The target is MacB from Enterobacterales, the ATP-binding and permease component of a macrolide export pump. The site on it combines helices, strands and loops, with exposed hydrophobic side chains set among polar groups and several arginines.

Target sequence: MINLHIREKKFRDKTILIDTSMEIMEGGFYIITGPSGVGKSSLLNIIGLLDGDFFGDYIFYGEKICSCDRNKMQELRRLYFGYVFQDSLINERQDLTRNTLCSVEYSKQKDKKKNVDQLLSMVGLHFKNGCSSVLSGGEKQRLALARALIKQPKILLADEPTASLDRENKKVIMNILNSFNNDGGTIIMVTHDFELITNNMEVITLNNC

The starting design, a helical minibinder of 77 residues: MAEEIKEFLEEQIKNKDLSSAFRAKLGTGYDQISEDLTKEEKVQILYDLMPPEFLYDEEYKEIGEGLIELKEKVENS

Co-folded model of the target and the binder:
Amino acid sequence: MINLHIREKKFRDKTILIDTSMEIMEGGFYIITGPSGVGKSSLLNIIGLLDGDFFGDYIFYGEKICSCDRNKMQELRRLYFGYVFQDSLINERQDLTRNTLCSVEYSKQKDKKKNVDQLLSMVGLHFKNGCSSVLSGGEKQRLALARALIKQPKILLADEPTASLDRENKKVIMNILNSFNNDGGTIIMVTHDFELITNNMEVITLNNC
Amino acid sequence: MAEEIKEFLEEQIKNKDLSSAFRAKLGTGYDQISEDLTKEEKVQILYDLMPPEFLYDEEYKEIGEGLIELKEKVENS
Repeated sequence: MINLHIREKKFRDKTILIDTSMEIMEGGFYIITGPSGVGKSSLLNIIGLLDGDFFGDYIFYGEKICSCDRNKMQELRRLYFGYVFQDSLINERQDLTRNTLCSVEYSKQKDKKKNVDQLLSMVGLHFKNGCSSVLSGGEKQRLALARALIKQPKILLADEPTASLDRENKKVIMNILNSFNNDGGTIIMVTHDFELITNNMEVITLNNC
Repeated sequence: MAEEIKEFLEEQIKNKDLSSAFRAKLGTGYDQISEDLTKEEKVQILYDLMPPEFLYDEEYKEIGEGLIELKEKVENS
């Protein structure tokens, strides 16, 4: 699915990744670990096509991707990638439906609207009306996960998706991620919570340069 | 107007001082914008991109002000 070779990645004139290679297989569940500041989020952003500022090669289904082709990058992000971060960035002035649909290409939102209630129920948010300001942090994170899933991505990128959550909300998020993976979805996750790692996951450990 | 919106969003998406979460959020707006959208649709997309941090957090208010300015330009076009 993805073949990535990073010869060098710099951040503020420091080399944070060097000679880093990986192959992401369709349907895999990958965990990126390593010391704080080692470049885990930078690697995730390169994989997710959110950051093309590195020396190396990115091959997507056998096609080399050039970050200079912004239309191609936009197309691939729209069609293949979903994103969940520690910060949910839910728009509190909008309802759950609007916060879910905003990840979908606008021309397709009317058609996807019929699927929103089922997806919100799947993440445990059914029967909620009104502005999203009333949601707890755990509920906002579940809404952010629904926002990532409504567009039916093939690849889900999760950067510390459970870091701010209590034990019960961590379980809910992980059950949803496992369901997506069991249905053939590909996951790349950054986490410091080693209790979340199971033997069906492939761990990628980054080390200091 | 679609090009102006995309240029603003692209500039912020490349801003390394902005967290990955904010850059990805703005990226969803970039990914939705096209010349085929109505004025009202463009306004809705810009409004979707305004979490509380852009409105009330001093660190992000310049980005929020830029989004508001774009929304007003679209409304008045």

At the start, the binder's second helix lies against target L50, F85 and L89 and reaches Q74 and R77. Its third helix meets the target stretch from N91 to Y106, while binder E10 and D17 form salt bridges with target R70 and R12. All structures and effects on binding described here are computed by a model, and none is measured. Each variant is compared with the current lead, the best design so far, which at first is the starting design.

## Variant 1: Q44W

Binder Q44, in the third helix, rests against target R98. With Q44W in place, predicted binding is weaker than for the current lead. The tryptophan only grazes target Q94 and gives up R98. Binder R23 and A24 pick up contacts with target L50 and Y83, but these apparently do not make up for a bulky ring that finds little to lean on.

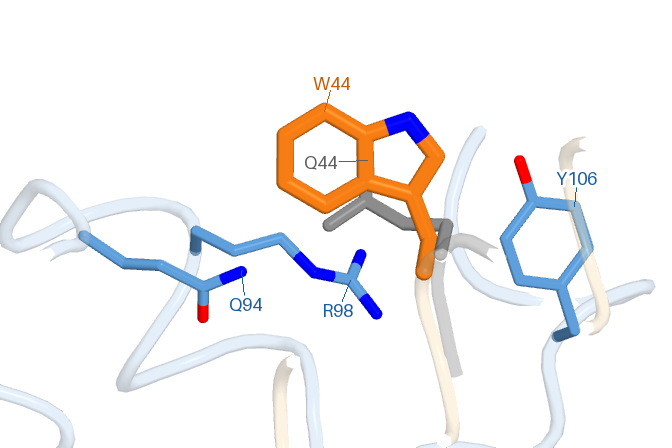
Q44W near target Q94, R98 and Y106, with the old side chain in gray, the new one in orange and target residues in blue. In every panel, a dashed line is a polar contact in that particular model; some don't hold up in repeat predictions, and the text doesn't count them.

## Variant 2: E3G

Binder E3 sits in the first helix and has no lasting contact with the target. After E3G, the binder is predicted to bind more loosely. Glycine makes no steady contact either, and added packing elsewhere does not explain the result. Glycine's flexibility may destabilize the helix.

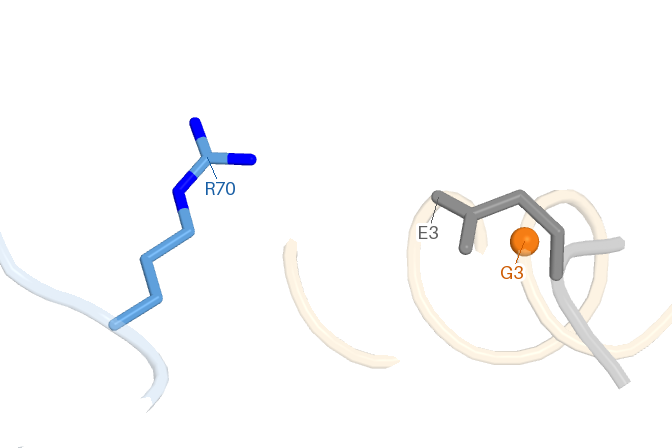
E3G, shown with target R70.

## Variant 3: Y56D

Binder Y56, in the fourth helix, hydrogen-bonds to target R93. The computed verdict on Y56D is reduced binding. The model cannot place this variant reliably, so there are no new contacts to read. An aspartate might seem a natural partner for arginine, but it may be too short to reach as the tyrosine does.

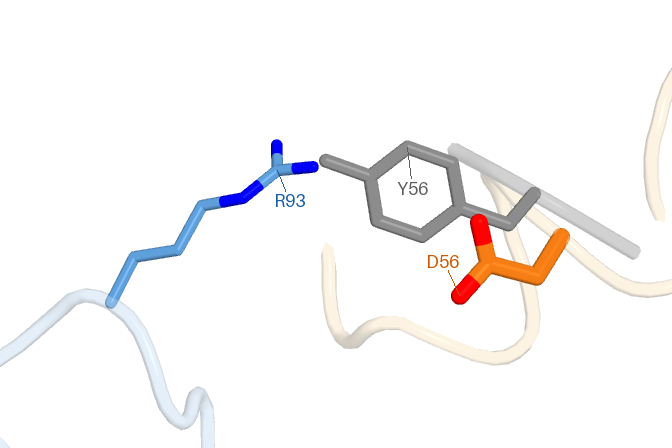
Y56D, shown with target R93.

## Variant 4: A21Q

Binder A21, in the second helix, nestles against target F85 and L89. As a result of A21Q, predicted affinity is lost. The glutamine keeps both neighbours and adds a hydrogen bond to target D87, while binder R23 settles against target L50. Fitting a larger, polar group into this hydrophobic spot probably costs more than the extra contacts return.

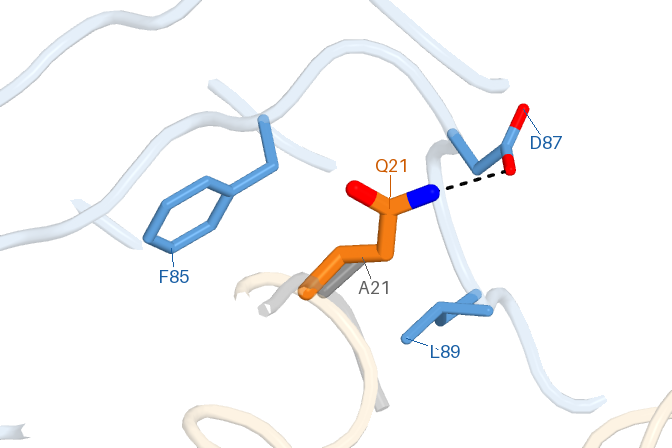
A21Q among target F85, D87 and L89.

## Variant 5: D48L

Binder D48, in the third helix, forms a salt bridge with target R98, hydrogen-bonds to Q94 and touches C102. Per the model, D48L probably impairs recognition of the target severely. No dependable binding arrangement emerges. Leucine can supply neither the charge nor the side-chain hydrogen bond, which suggests that these polar interactions anchor the helix.

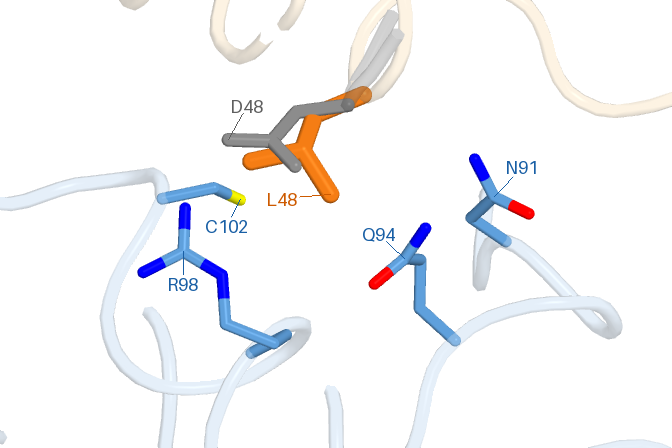
D48L with target N91, Q94, R98 and C102.

## Variant 6: I33E

Binder I33 lies in the loop after the second helix, without a steady partner on the target. I33E greatly weakens predicted binding, and the binder's position becomes uncertain. Direct contacts offer no explanation. The isoleucine may support the binder's own fold, a hydrophobic job that a charged glutamate would do poorly.

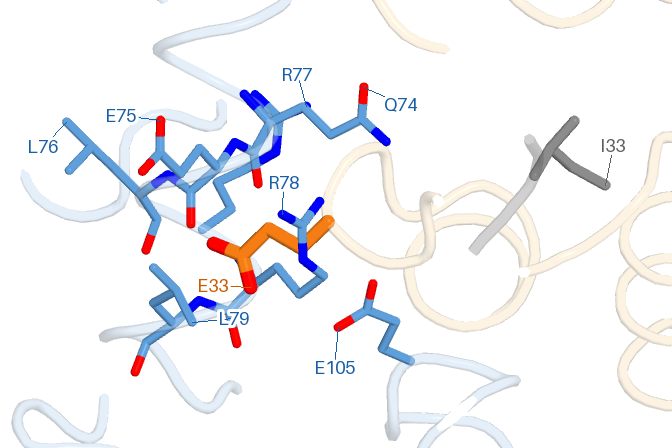
I33E, overlaid on the current lead's pose, with target Q74 through L79 and E105.

## Variant 7: A21F

A21F puts an aromatic ring where the binder's alanine meets target F85 and L89. With it in place, modelled binding is far weaker than for the current lead, and no trustworthy complex is found. Since polar glutamine and hydrophobic phenylalanine both fall short of alanine, the likely constraint at this position is space.

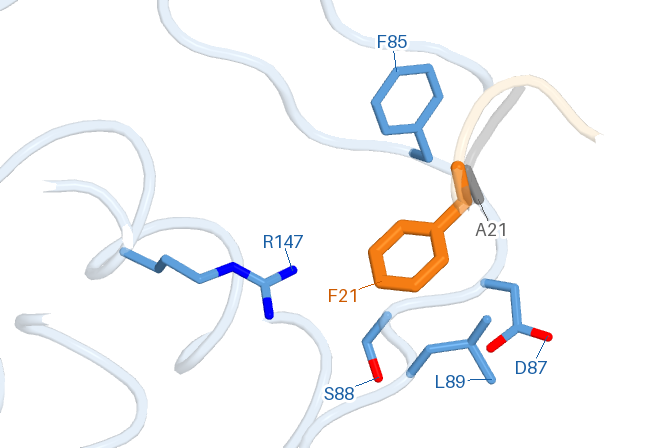
A21F with target F85, D87, S88, L89 and R147.

## Variant 8: D48N

D48N swaps an acid for an amide at the binder position that contacts target Q94, R98 and C102. After this mutation, the binder is expected to bind much more loosely, and the model cannot settle on its placement. Asparagine keeps roughly the same shape and can still hydrogen-bond. Taken with D48L, this points to the negative charge facing R98 as the feature that matters.

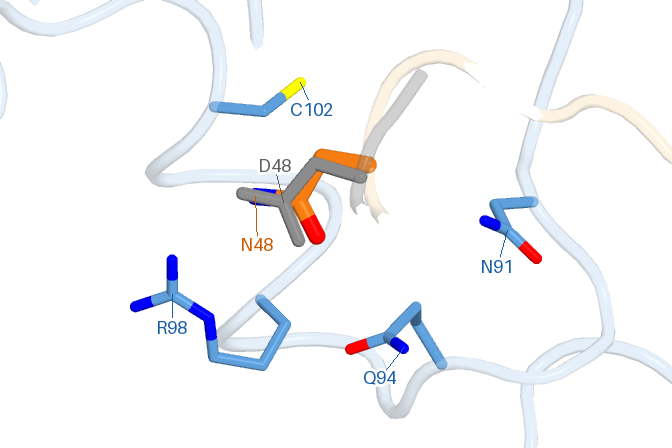
D48N with target N91, Q94, R98 and C102.

## Variant 9: D31E

Binder D31, late in the second helix, forms a salt bridge with target R77 and lies against Q74, to which its backbone also hydrogen-bonds. The model's verdict on D31E is reduced binding. Glutamate retains those interactions, adds packing against target R77 and R78, and makes a salt bridge with K151. However, binder P51 loses touch with target L89. The longer side chain may shift the binder, improving the local fit at the expense of a distant one.

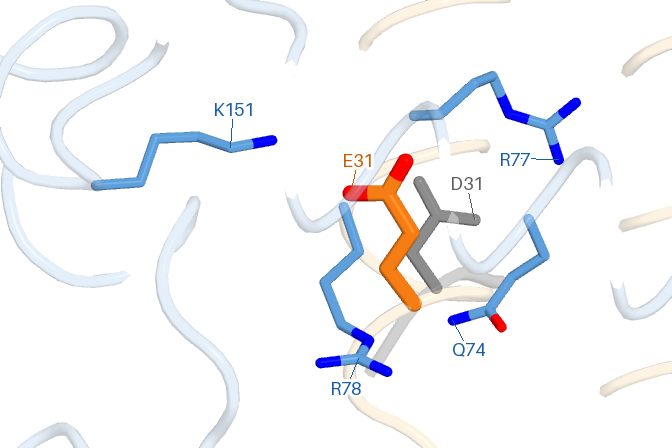
D31E among target Q74, R77, R78 and K151.

## Variant 10: M50I

Binder M50, in the loop between the third and fourth helices, just brushes target N91. As a result of M50I, computed affinity drops. Isoleucine makes only glancing contact with target N91 and R93, and the neighbouring binder P51 comes away from target L89. A side chain that branches close to the backbone may disturb this proline-containing loop.

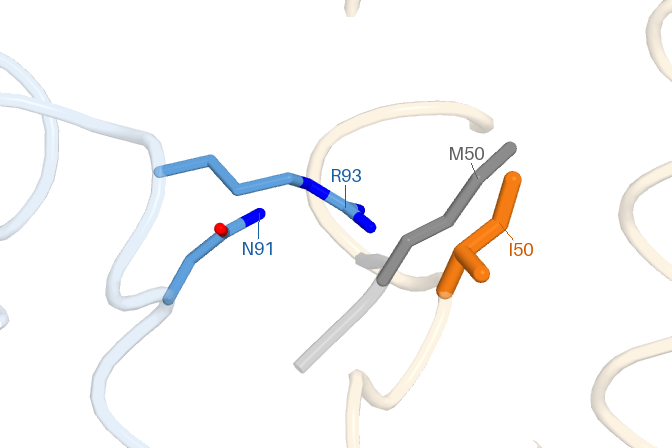
M50I beside target N91 and R93.

## Variant 11: D31F

D31F replaces the binder aspartate that engages target Q74 and R77. Per the model, it probably impairs recognition a great deal, leaving no reliable pose to inspect. Phenylalanine cannot form the salt bridge and is much bulkier. Together with D31E, this suggests that both negative charge and short reach suit the position.

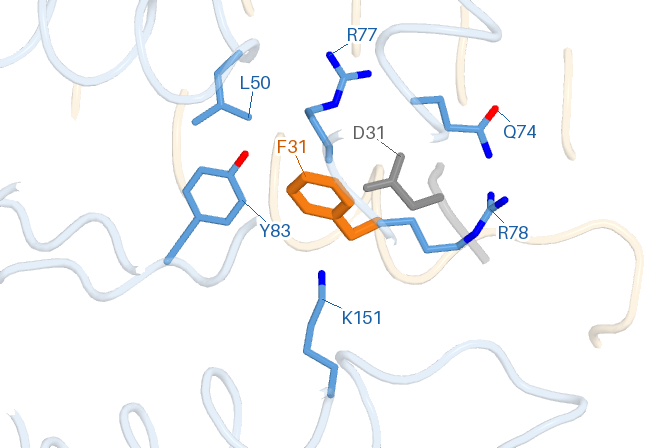
D31F with target L50, Q74, R77, R78, Y83 and K151.

## Variant 12: S20D

Binder S20, early in the second helix, hydrogen-bonds to target N45 and sits against F85. S20D weakens predicted binding. The aspartate keeps the bond to N45 but leaves F85 and comes close to target D159, where the like charges probably repel. Other contacts rearrange: some appear, such as binder K16 against target F11, but binder A21 and P51 both lose target L89, and the backbone of binder D31 loses its bond to target Q74.

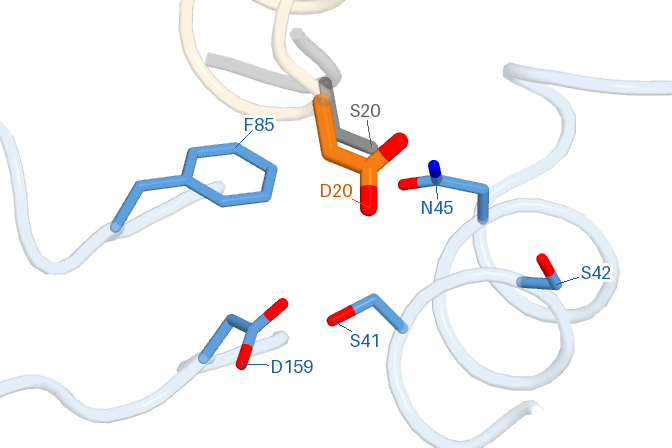
S20D with target S41, S42, N45, F85 and D159.

## Variant 13: F22I

Binder F22, in the second helix, leans on target L89. After F22I, the binder is predicted to bind about as before, and the mutation is not carried forward. Isoleucine scarcely reaches L89, so the ring's contact seems to contribute little, at least when another hydrophobic residue takes its place.

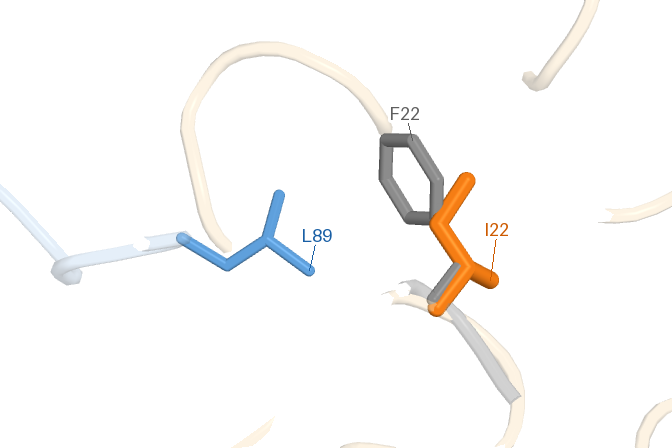
F22I beside target L89.

## Variant 14: P51I

Binder P51, in the loop just before the fourth helix, also rests on target L89. The computed verdict on P51I is greatly improved binding, and this variant becomes the current lead.

Isoleucine packs against both L89 and N91 of the target. Binder E53 now reaches L89 too, and binder D17 meets target F11, although binder K25 loses its hydrogen bond to the L89 backbone. The branched hydrophobic side chain probably covers this target loop better. Removing proline's backbone constraint may also let the neighbouring residues settle closer.

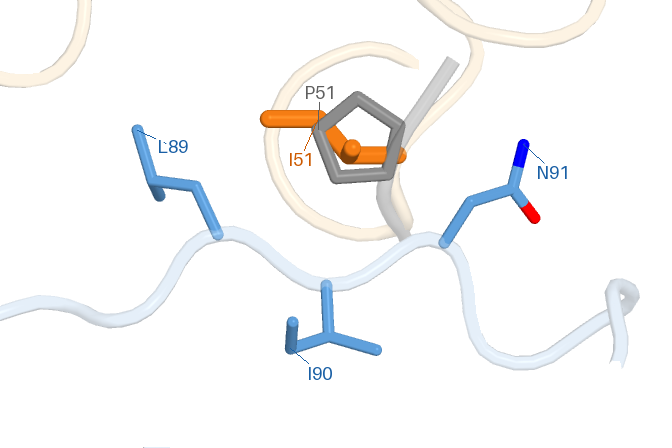
P51I with target L89, I90 and N91.

## Variant 15: Q32L

Binder Q32, at the end of the second helix, hydrogen-bonds to target Q109 and the backbone of C102. With Q32L added, predicted binding is stronger than for the current lead. This variant takes over as the lead, carrying both P51I and Q32L.

Leucine trades those hydrogen bonds for packing against target R78, S103, V104 and E105. Elsewhere, binder K6 gains a hydrogen bond to target Q74, and binder D31 packs against R77. Even charged residues offer nonpolar carbon stems, and burying these along with V104 may be worth more than hydrogen bonds that must compete with water.

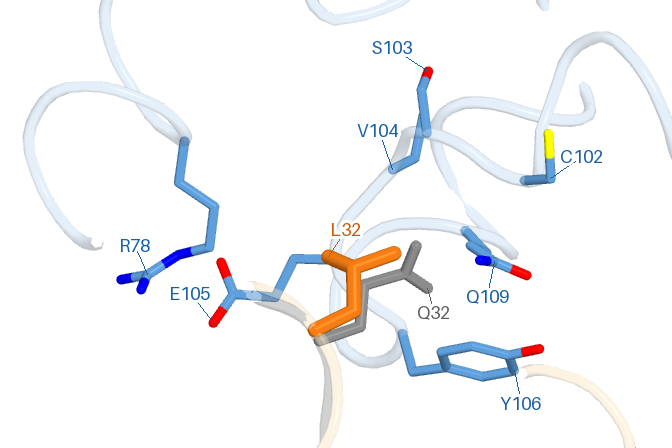
Q32L with target R78, C102 through Y106, and Q109.

## Variant 16: K25T

In the current lead, K25 of the binder's second helix sits near target R147, another positive charge. As a result of K25T, predicted affinity is neither clearly gained nor lost, so the lead keeps its lysine. Threonine lightly touches target L89, while binder A24 gains packing with target Y83 and binder Q44 a hydrogen bond to target Q94. The repulsion may be mild to begin with, since a flexible lysine can turn toward solvent.

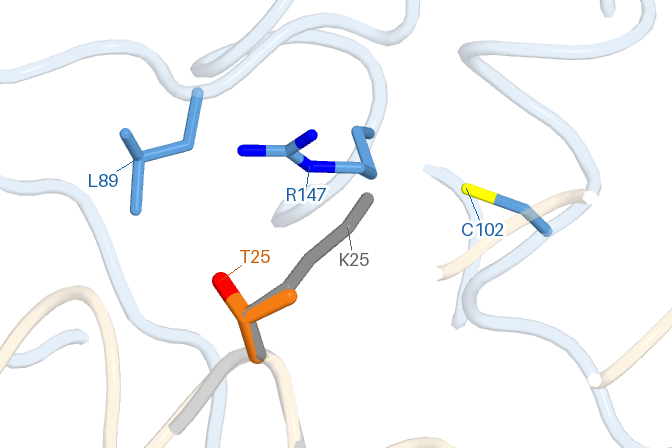
K25T with target L89, C102 and R147.

## Variant 17: Y56D

Y56D is now made in the lead carrying P51I and Q32L, where binder Y56 no longer holds a steady contact with the target. Per the model, the mutation probably leaves recognition intact, and it is not adopted. Aspartate finds no lasting partner either. Its cost in the starting design may have come from breaking the hydrogen bond to target R93, which is already absent here.

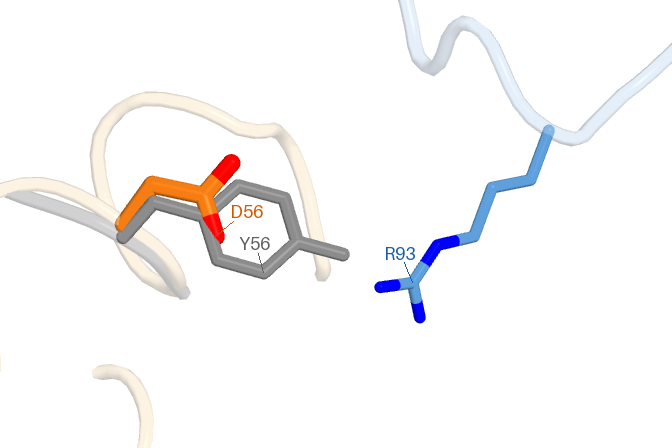
Y56D, drawn with target R93.

## Variant 18: M50I

In the current lead, binder M50 hydrogen-bonds through its backbone to target N91. Here M50I has essentially no effect on predicted binding, and methionine stays. Isoleucine preserves the bond, which needs no particular side chain. The same mutation is unfavorable next to P51, so the loop may be more tolerant with isoleucine at position 51.

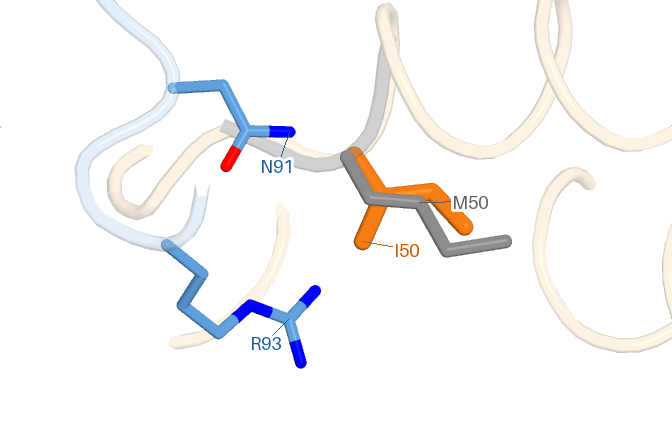
M50I, drawn with target N91 and R93.

## The resulting design

The best design overall carries Q32L and P51I. Its predicted binding is far better than that of the starting design, and its interface is modelled with confidence.

Final sequence: MAEEIKEFLEEQIKNKDLSSAFRAKLGTGYDLISEDLTKEEKVQILYDLMIPEFLYDEEYKEIGEGLIELKEKVENS

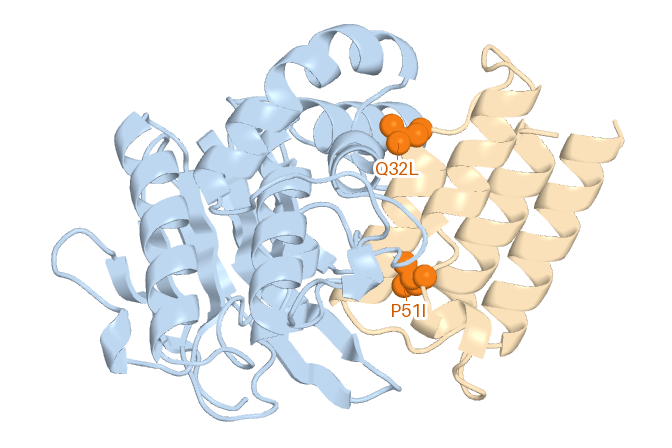
The whole final complex, with the target in pale blue, the binder in pale orange and the side chains changed by Q32L and P51I as orange spheres.

## What this target wants from a binder

The predictions favor aliphatic side chains at binder positions 51 and 32: isoleucine against target L89 and N91, and leucine against target R78 and S103 through E105. They also favor short acidic anchors, with binder D48 facing target R98 and Q94, and binder D31 facing target R77. Where the second helix crosses target F85, small residues do best, namely alanine at binder position 21 and a neutral, hydrogen-bonding serine at 20. Binder L37, E41, Q44 and I45 surround target Y106, though of these only position 44 is tested, where glutamine is preferred to tryptophan.

The predictions argue against bulk at binder positions 21 and 31, removing the charge at 48, and placing an acid at 20 near target D159. They also disfavor glycine at 3 and glutamate at 33, possibly because these positions support the binder's fold. Binder positions 22 and 25 tolerate the mutations tried, while 50 and 56 do so only once P51I and Q32L are present. Extra contacts alone are a poor guide: the predictions favor side chains that fit their own patch while keeping the binder packed against target L89 and its acidic anchors in place.